# Fitting a helical minibinder to 8-oxo-dGTP diphosphatase

A site built for a nucleotide poses a mixed chemical problem: acidic and basic side chains lie close to nonpolar surfaces and exposed backbone. A binder has to displace water without leaving buried polar groups short of partners. Here the target is 8-oxo-dGTP diphosphatase, and the binder is a 90-residue miniprotein with three helices.

Target sequence: MKIIDVAVGVIKRDNQIFISKRADELHQGGLWEFPGGKVEQQETVEQATARELLEEIGIKVLEQSEFMLIEHDYGDKQVRLHIQLIDKFLNEPSGKEGQRTQWVAIENLHLLAFPAANKAIIEKLESVF

Starting binder sequence: SEAARRYAQMLWPEIQDMLMTAVLVSGRAGRQRRRRGEMARLEHLERLLPRFGRMDARARELYERGRVDELERVYNAAFPLFWEILEAAD

The predicted pose of the binder on its target:
Amino acid sequence: MKIIDVAVGVIKRDNQIFISKRADELHQGGLWEFPGGKVEQQETVEQATARELLEEIGIKVLEQSEFMLIEHDYGDKQVRLHIQLIDKFLNEPSGKEGQRTQWVAIENLHLLAFPAANKAIIEKLESVF
Amino acid sequence: SEAARRYAQMLWPEIQDMLMTAVLVSGRAGRQRRRRGEMARLEHLERLLPRFGRMDARARELYERGRVDELERVYNAAFPLFWEILEAAD
């Protein structure tokens, strides 16, 4: 059994969420996404989240909390998605790797094209805030 | 039938979660390979993702139209490609 942990950052400022759009060569159709990446073996989820967000969007995470845990069992491998809420950070986020980015009000997230798997994250954001 | 409907409702989230996982894992790996100049590994990853994306789009269509047998076939085809993406992103 191999376990793959993935960190996903939901960056919130006031009633807005920072999102990015994957570069066209990697993602047909240009869907919006939350930044994130794989948790390395020598890291905690919190360390991976902070590292990915610094690298991708240039923020220094000051506080984070577990917002959701999504687990999937594929037989020989298990994937765990750790959705981390970031509500205190330094620097203005930007697409450090050239990706398109924006702040979007929580009540407007459902109007944007996300992968369907992100729907649960969006629904929880709308229900909690 | 109702059993077929429940089976489709089980398969659909699994396909969606494979897509989200593949996108997240491959995004990090692709950015890292580009930074390090590992272009052959980046090209391999870039070939796999559009194929998976097309399977995801087909699966969504089949699910919305209730085509359970065809949805199962897409799931079975997507699974080995999903593993290949995870390995290529390692």

Every structure and every effect on binding described here is computed, not measured. Each step tests one or more substitutions against the reference, meaning the best design so far.

## The surface around target Y74

Step 1. What does T21I, in binder helix 1, do?

Result: Predicted affinity increases greatly, and T21I enters the reference. Threonine rests against target V79, whereas isoleucine also reaches target H72 and Y74. Replacing a hydroxyl with a larger hydrocarbon branch probably suits this aromatic and aliphatic patch, although contacts elsewhere also shift.

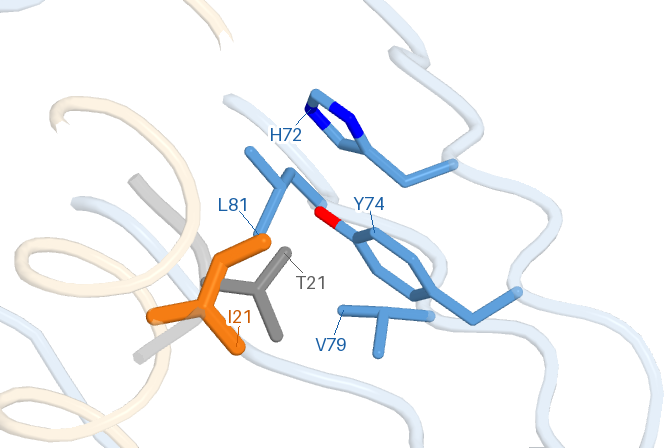
T21I beside target H72, Y74, V79 and L81, with the old side chain gray, the new one orange and target residues blue. Here and below, any dashes link polar atoms that lie close in one sampled model; the discussion ignores those that don't recur across predictions.

Step 2. How does the binder fare with F82L in helix 3?

Result: Computed binding goes down, so F82 stays. Both side chains touch target Y74, but leucine may be a poorer partner for the tyrosine ring than the broader, aromatic phenylalanine. Binder Q16 also loses contact with target L31.

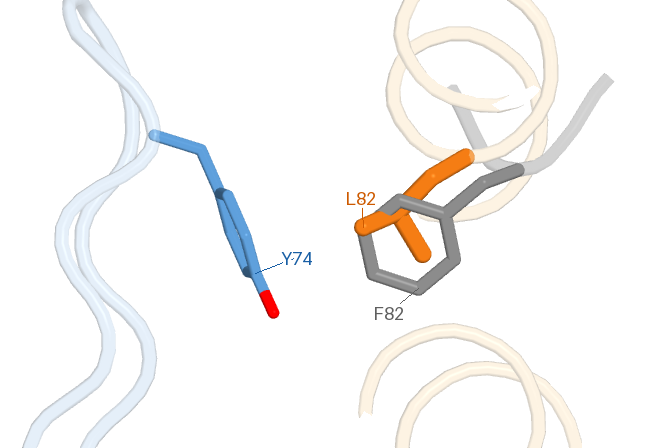
F82L beside target Y74.

## The stretch from target R22 to L31

Step 3. What follows from G53Y in binder helix 2?

Result: Predicted affinity is essentially unchanged, and the reference keeps glycine. G53 only grazes target L26 and Q28, while tyrosine lies against target R22 and Q28. Binder R31 also gains a salt bridge to target E56. Added contacts alone do not guarantee a better design.

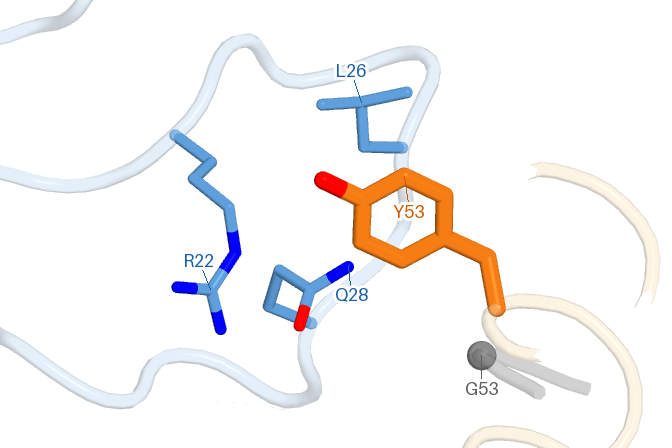
G53Y with target R22, L26 and Q28.

Step 4. What is the effect of P50R in the same helix?

Result: Computed binding goes up, and P50R is carried forward. Proline makes only glancing contact with target E25 and L26, whereas arginine settles against L26. Binder Q16 loses its contact with target P115. The gain may come from arginine's long aliphatic stem, or from removing a proline, which cannot donate a helical backbone hydrogen bond.

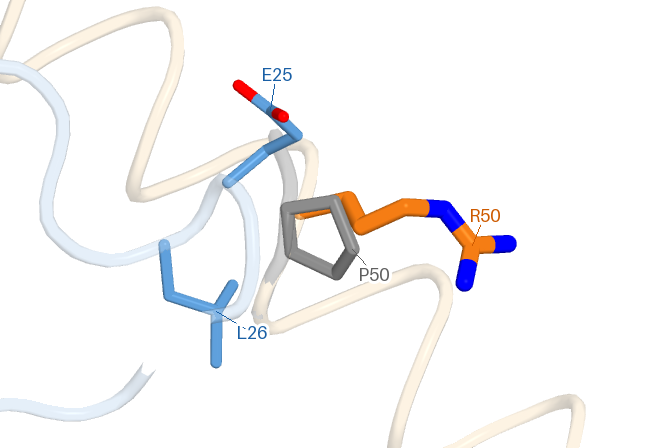
P50R with target E25 and L26.

Step 5. How does D56F, further along helix 2, compare?

Result: Predicted affinity increases, and the reference takes on D56F. Aspartate has no consistent target partner, while phenylalanine meets target Q28 and L31, plausibly covering nonpolar surface that a carboxylate would suit poorly. Hydrogen bonds also form from binder Q16 to the backbone of target A116 and from binder D17 to target H72, although binder M18 leaves target Y74.

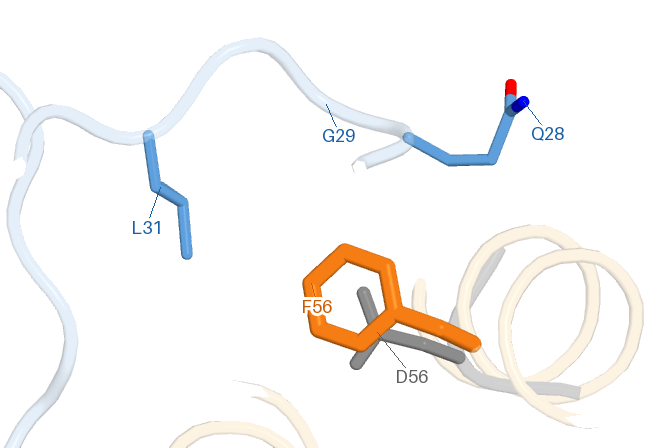
D56F with target Q28, G29 and L31.

Step 6. What happens with V23N in binder helix 1?

Result: Computed binding holds about level, so V23 remains. Valine leans on target R22, whereas asparagine hydrogen-bonds to the backbone of target H27. That bond may just repay the lost packing and the cost of stripping water from an amide.

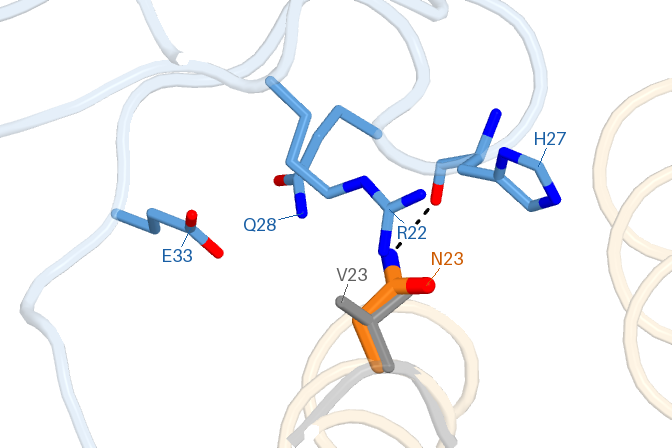
V23N with target R22, H27, Q28 and E33.

Step 7. What does G53K do in binder helix 2?

Result: There is little change in predicted affinity, and lysine is not kept. In place of glycine's faint contacts, it forms a salt bridge with target D24 but also sits near the positive target R22. Attraction and repulsion may roughly cancel.

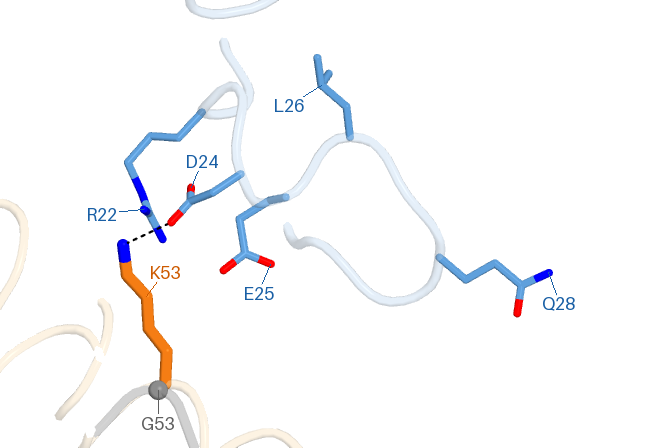
G53K with target R22, D24, E25, L26 and Q28.

Step 8. How does the binder respond to A57H in helix 2?

Result: Computed binding stays about the same, and A57 is retained. Alanine merely brushes target Q28, and histidine does no more with target G29. The position seems too peripheral for either side chain to contribute much.

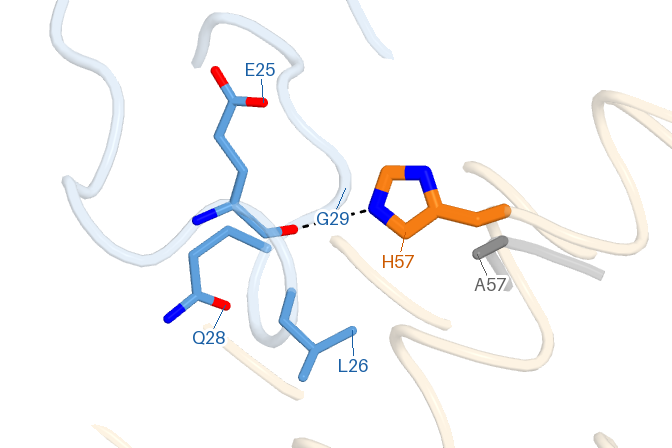
A57H with target E25, L26, Q28 and G29.

## Binder helix 1 and its flanking contacts

Step 9. What comes of D17N in binder helix 1?

Result: Predicted affinity hardly moves, and the reference keeps D17. Aspartate hydrogen-bonds to target H72 and to the backbone of target A116 and A117. Asparagine still sits against H72 and A117 but retains only the A117 hydrogen bond. The full network appears dispensable here, though a new salt bridge between binder E87 and target K77 may compensate.

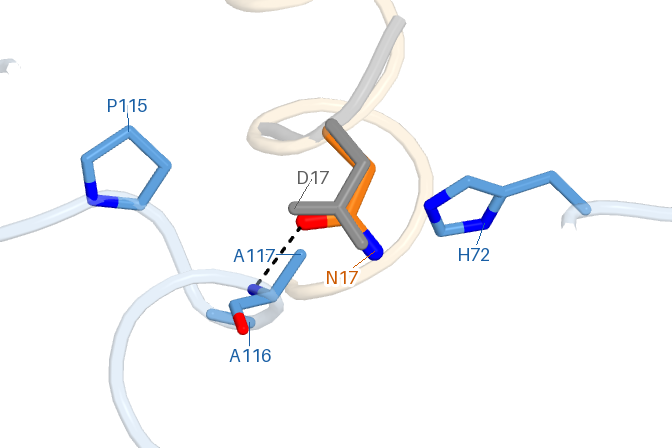
D17N with target H72, P115, A116 and A117.

Step 10. What does the pair D17Q + R31L, both in helix 1, do?

Result: Computed binding goes down sharply, and neither substitution is kept. Glutamine preserves the hydrogen bond to target H72 but loses those to the backbone of target A116 and A117. Binder Q16 loses its backbone partner too. Binder R31 forms salt bridges with target E52, E55 and E97, whereas leucine scarcely reaches E55 and E97. Removing a positive charge from this acidic cluster is a likely cause, but the pair does not separate the two effects.

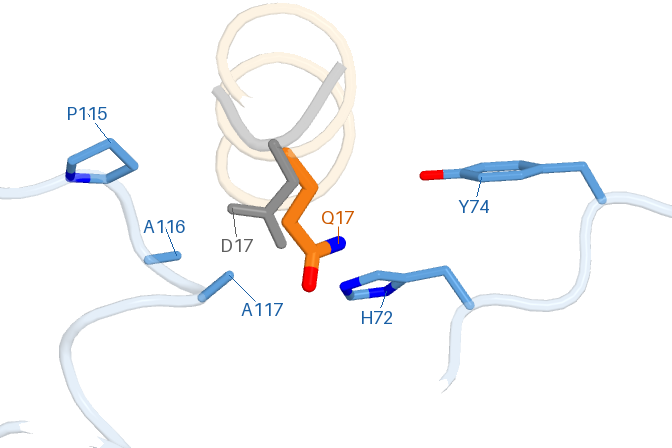
D17Q with target H72, Y74, P115, A116 and A117.

Step 11. How does Q16T + G53L, in binder helices 1 and 2, fare?

Result: The pair leaves predicted affinity about where it is, and the reference stands. Threonine keeps glutamine's contact with target P115 and its hydrogen bond to the backbone of target A116, and adds target L31. Leucine makes fuller contact than glycine with target L26 and Q28. As with tyrosine and lysine, filling position 53 brings no evident benefit, although opposing effects could be hidden in the pair.

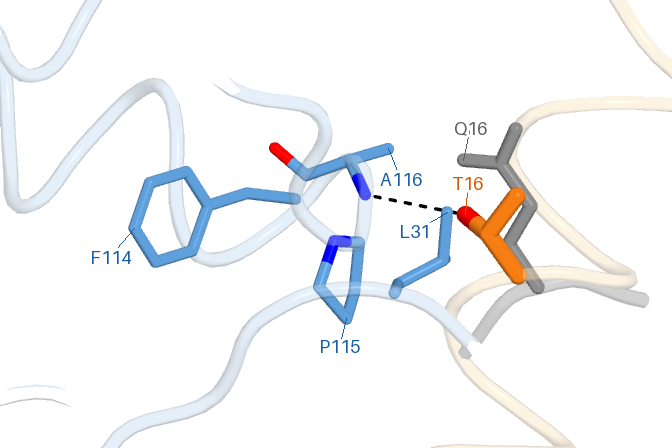
Q16T with target L31, F114, P115 and A116.

Step 12. What is the effect of M20V in binder helix 1?

Result: Predicted affinity decreases, so M20 stays. Both residues touch target P115, but with valine, binder D17 loses its hydrogen bond to target H72, among other shifts. A short, branched side chain may fit this space less well than flexible methionine, though the direct contacts do not settle the matter.

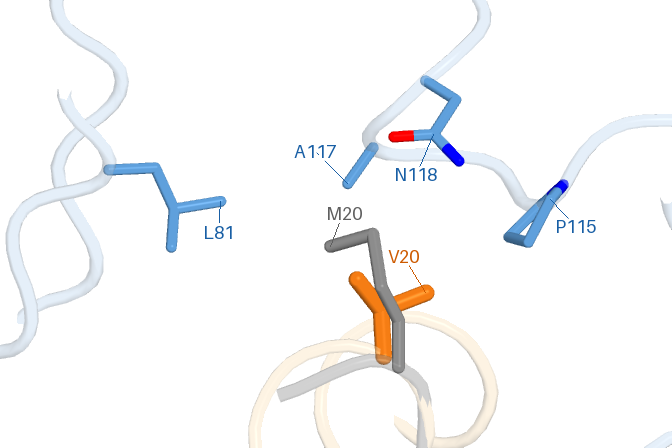
M20V with target L81, P115, A117 and N118.

Step 13. What happens with L49I in binder helix 2?

Result: Computed binding is much the same, and L49 remains. Leucine rests on target L26, while its isomer only skims it. This contact may matter little, or new ones may offset it: binder P13 meets target A116, and binder F56 meets target G29.

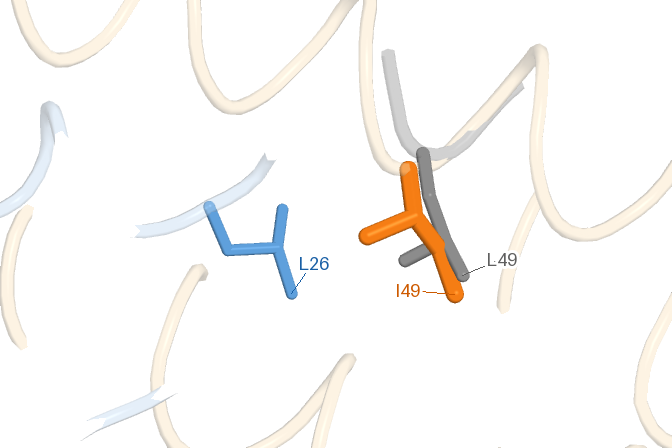
L49I beside target L26.

Step 14. How does L24K, in binder helix 1, compare?

Result: No clear shift in predicted affinity appears, and the reference keeps L24. Lysine preserves leucine's contacts with target V6 and G36 and adds target V8. It also forms a salt bridge with target E33 and a hydrogen bond to the backbone of target F34. These polar partners may only just pay for taking a charge out of water.

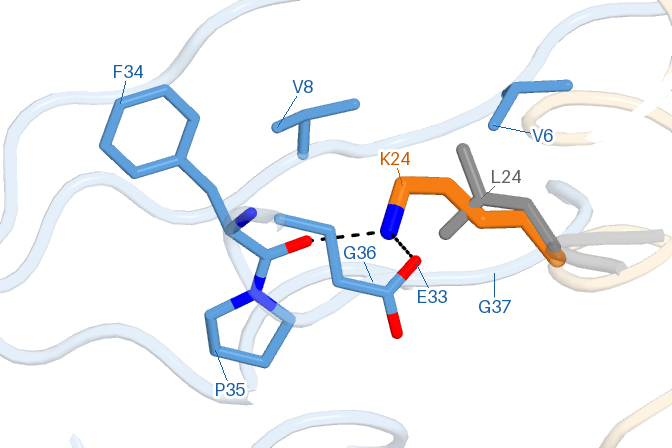
L24K with target V6, V8, E33, F34, P35, G36 and G37.

Step 15. What follows from R28I in the same helix?

Result: Computed binding goes down, and R28 is retained. Arginine lies against target R51 despite their like charges, whereas isoleucine makes only marginal contact with target E97. Arginine's reach, or its charge in a broadly acidic neighborhood, probably outweighs the local repulsion.

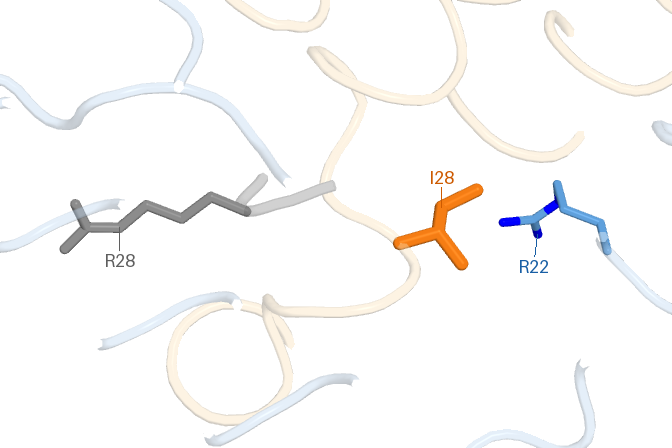
R28I with target R22, the old binder superimposed on the new pose.

Step 16. What does P13E + W83N, in binder helices 1 and 3, do?

Result: Predicted affinity increases, and both substitutions join the reference. Glutamate sits against target A116, which proline hardly reaches. Tryptophan touches target I4, Y74 and K77, while asparagine trades that packing for a hydrogen bond to K77. Among other shifts, binder M18 returns to target Y74 and binder L86 leaves target I4. Removing a helical proline may help, as may the new hydrogen bond, but neither substitution can be credited alone.

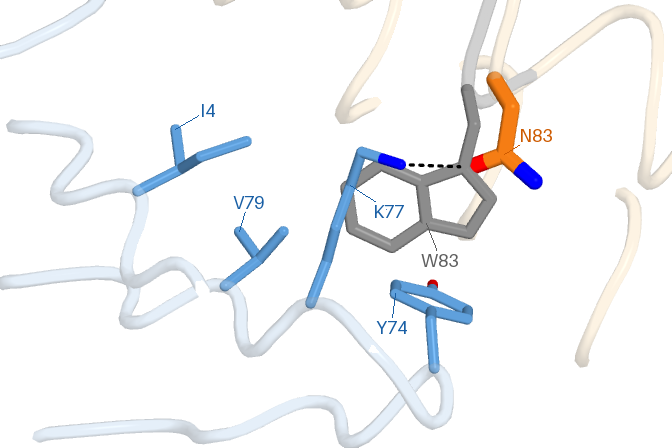
W83N with target I4, Y74, K77 and V79.

## The whole interface

The best design overall carries P13E + T21I + P50R + D56F + W83N. Its predicted affinity is far higher than that of the starting binder, and its interface is modelled with confidence.

Final binder sequence: SEAARRYAQMLWEEIQDMLMIAVLVSGRAGRQRRRRGEMARLEHLERLLRRFGRMFARARELYERGRVDELERVYNAAFPLFNEILEAAD

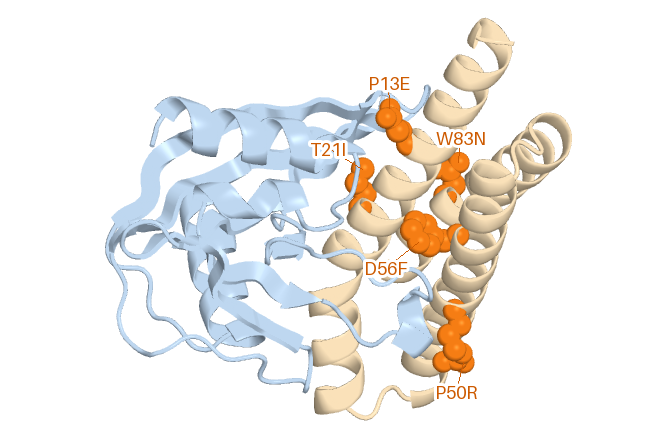
The final complex, with the target pale blue, the binder pale orange and side chains that differ from the start as orange spheres.

## What this target wants from a binder

The predictions favor an interface centered on binder helix 1, with nonpolar and charged side chains each facing suitable surfaces. The clearest preference is for isoleucine over threonine at binder position 21, against target H72, Y74 and V79. They also favor methionine at 20 beside target P115, and aromatic rings at 56 and 82 against target L31 and Y74, respectively.

Among polar contacts, the predictions favor keeping long, positive side chains at binder positions 28 and 31. In the final model, binder R28 pairs with target E40 and binder R31 with target E52 and E55, though the evidence for R31 comes from a paired substitution. Binder positions 16 and 17 hydrogen-bond to the target backbone around A116 and A117, and tolerate threonine and asparagine, respectively. Arginine is preferred to proline at binder position 50, although it is not among the final model's main contacts. Binder E13 and N83 are supported only together.

The predictions argue against valine at binder position 20, isoleucine at 28, leucine at 82 and the combination D17Q + R31L. They give no clear reward for extra bulk at 53 or 57, or for polar replacements at 23 and 24, even where these form new hydrogen bonds or salt bridges.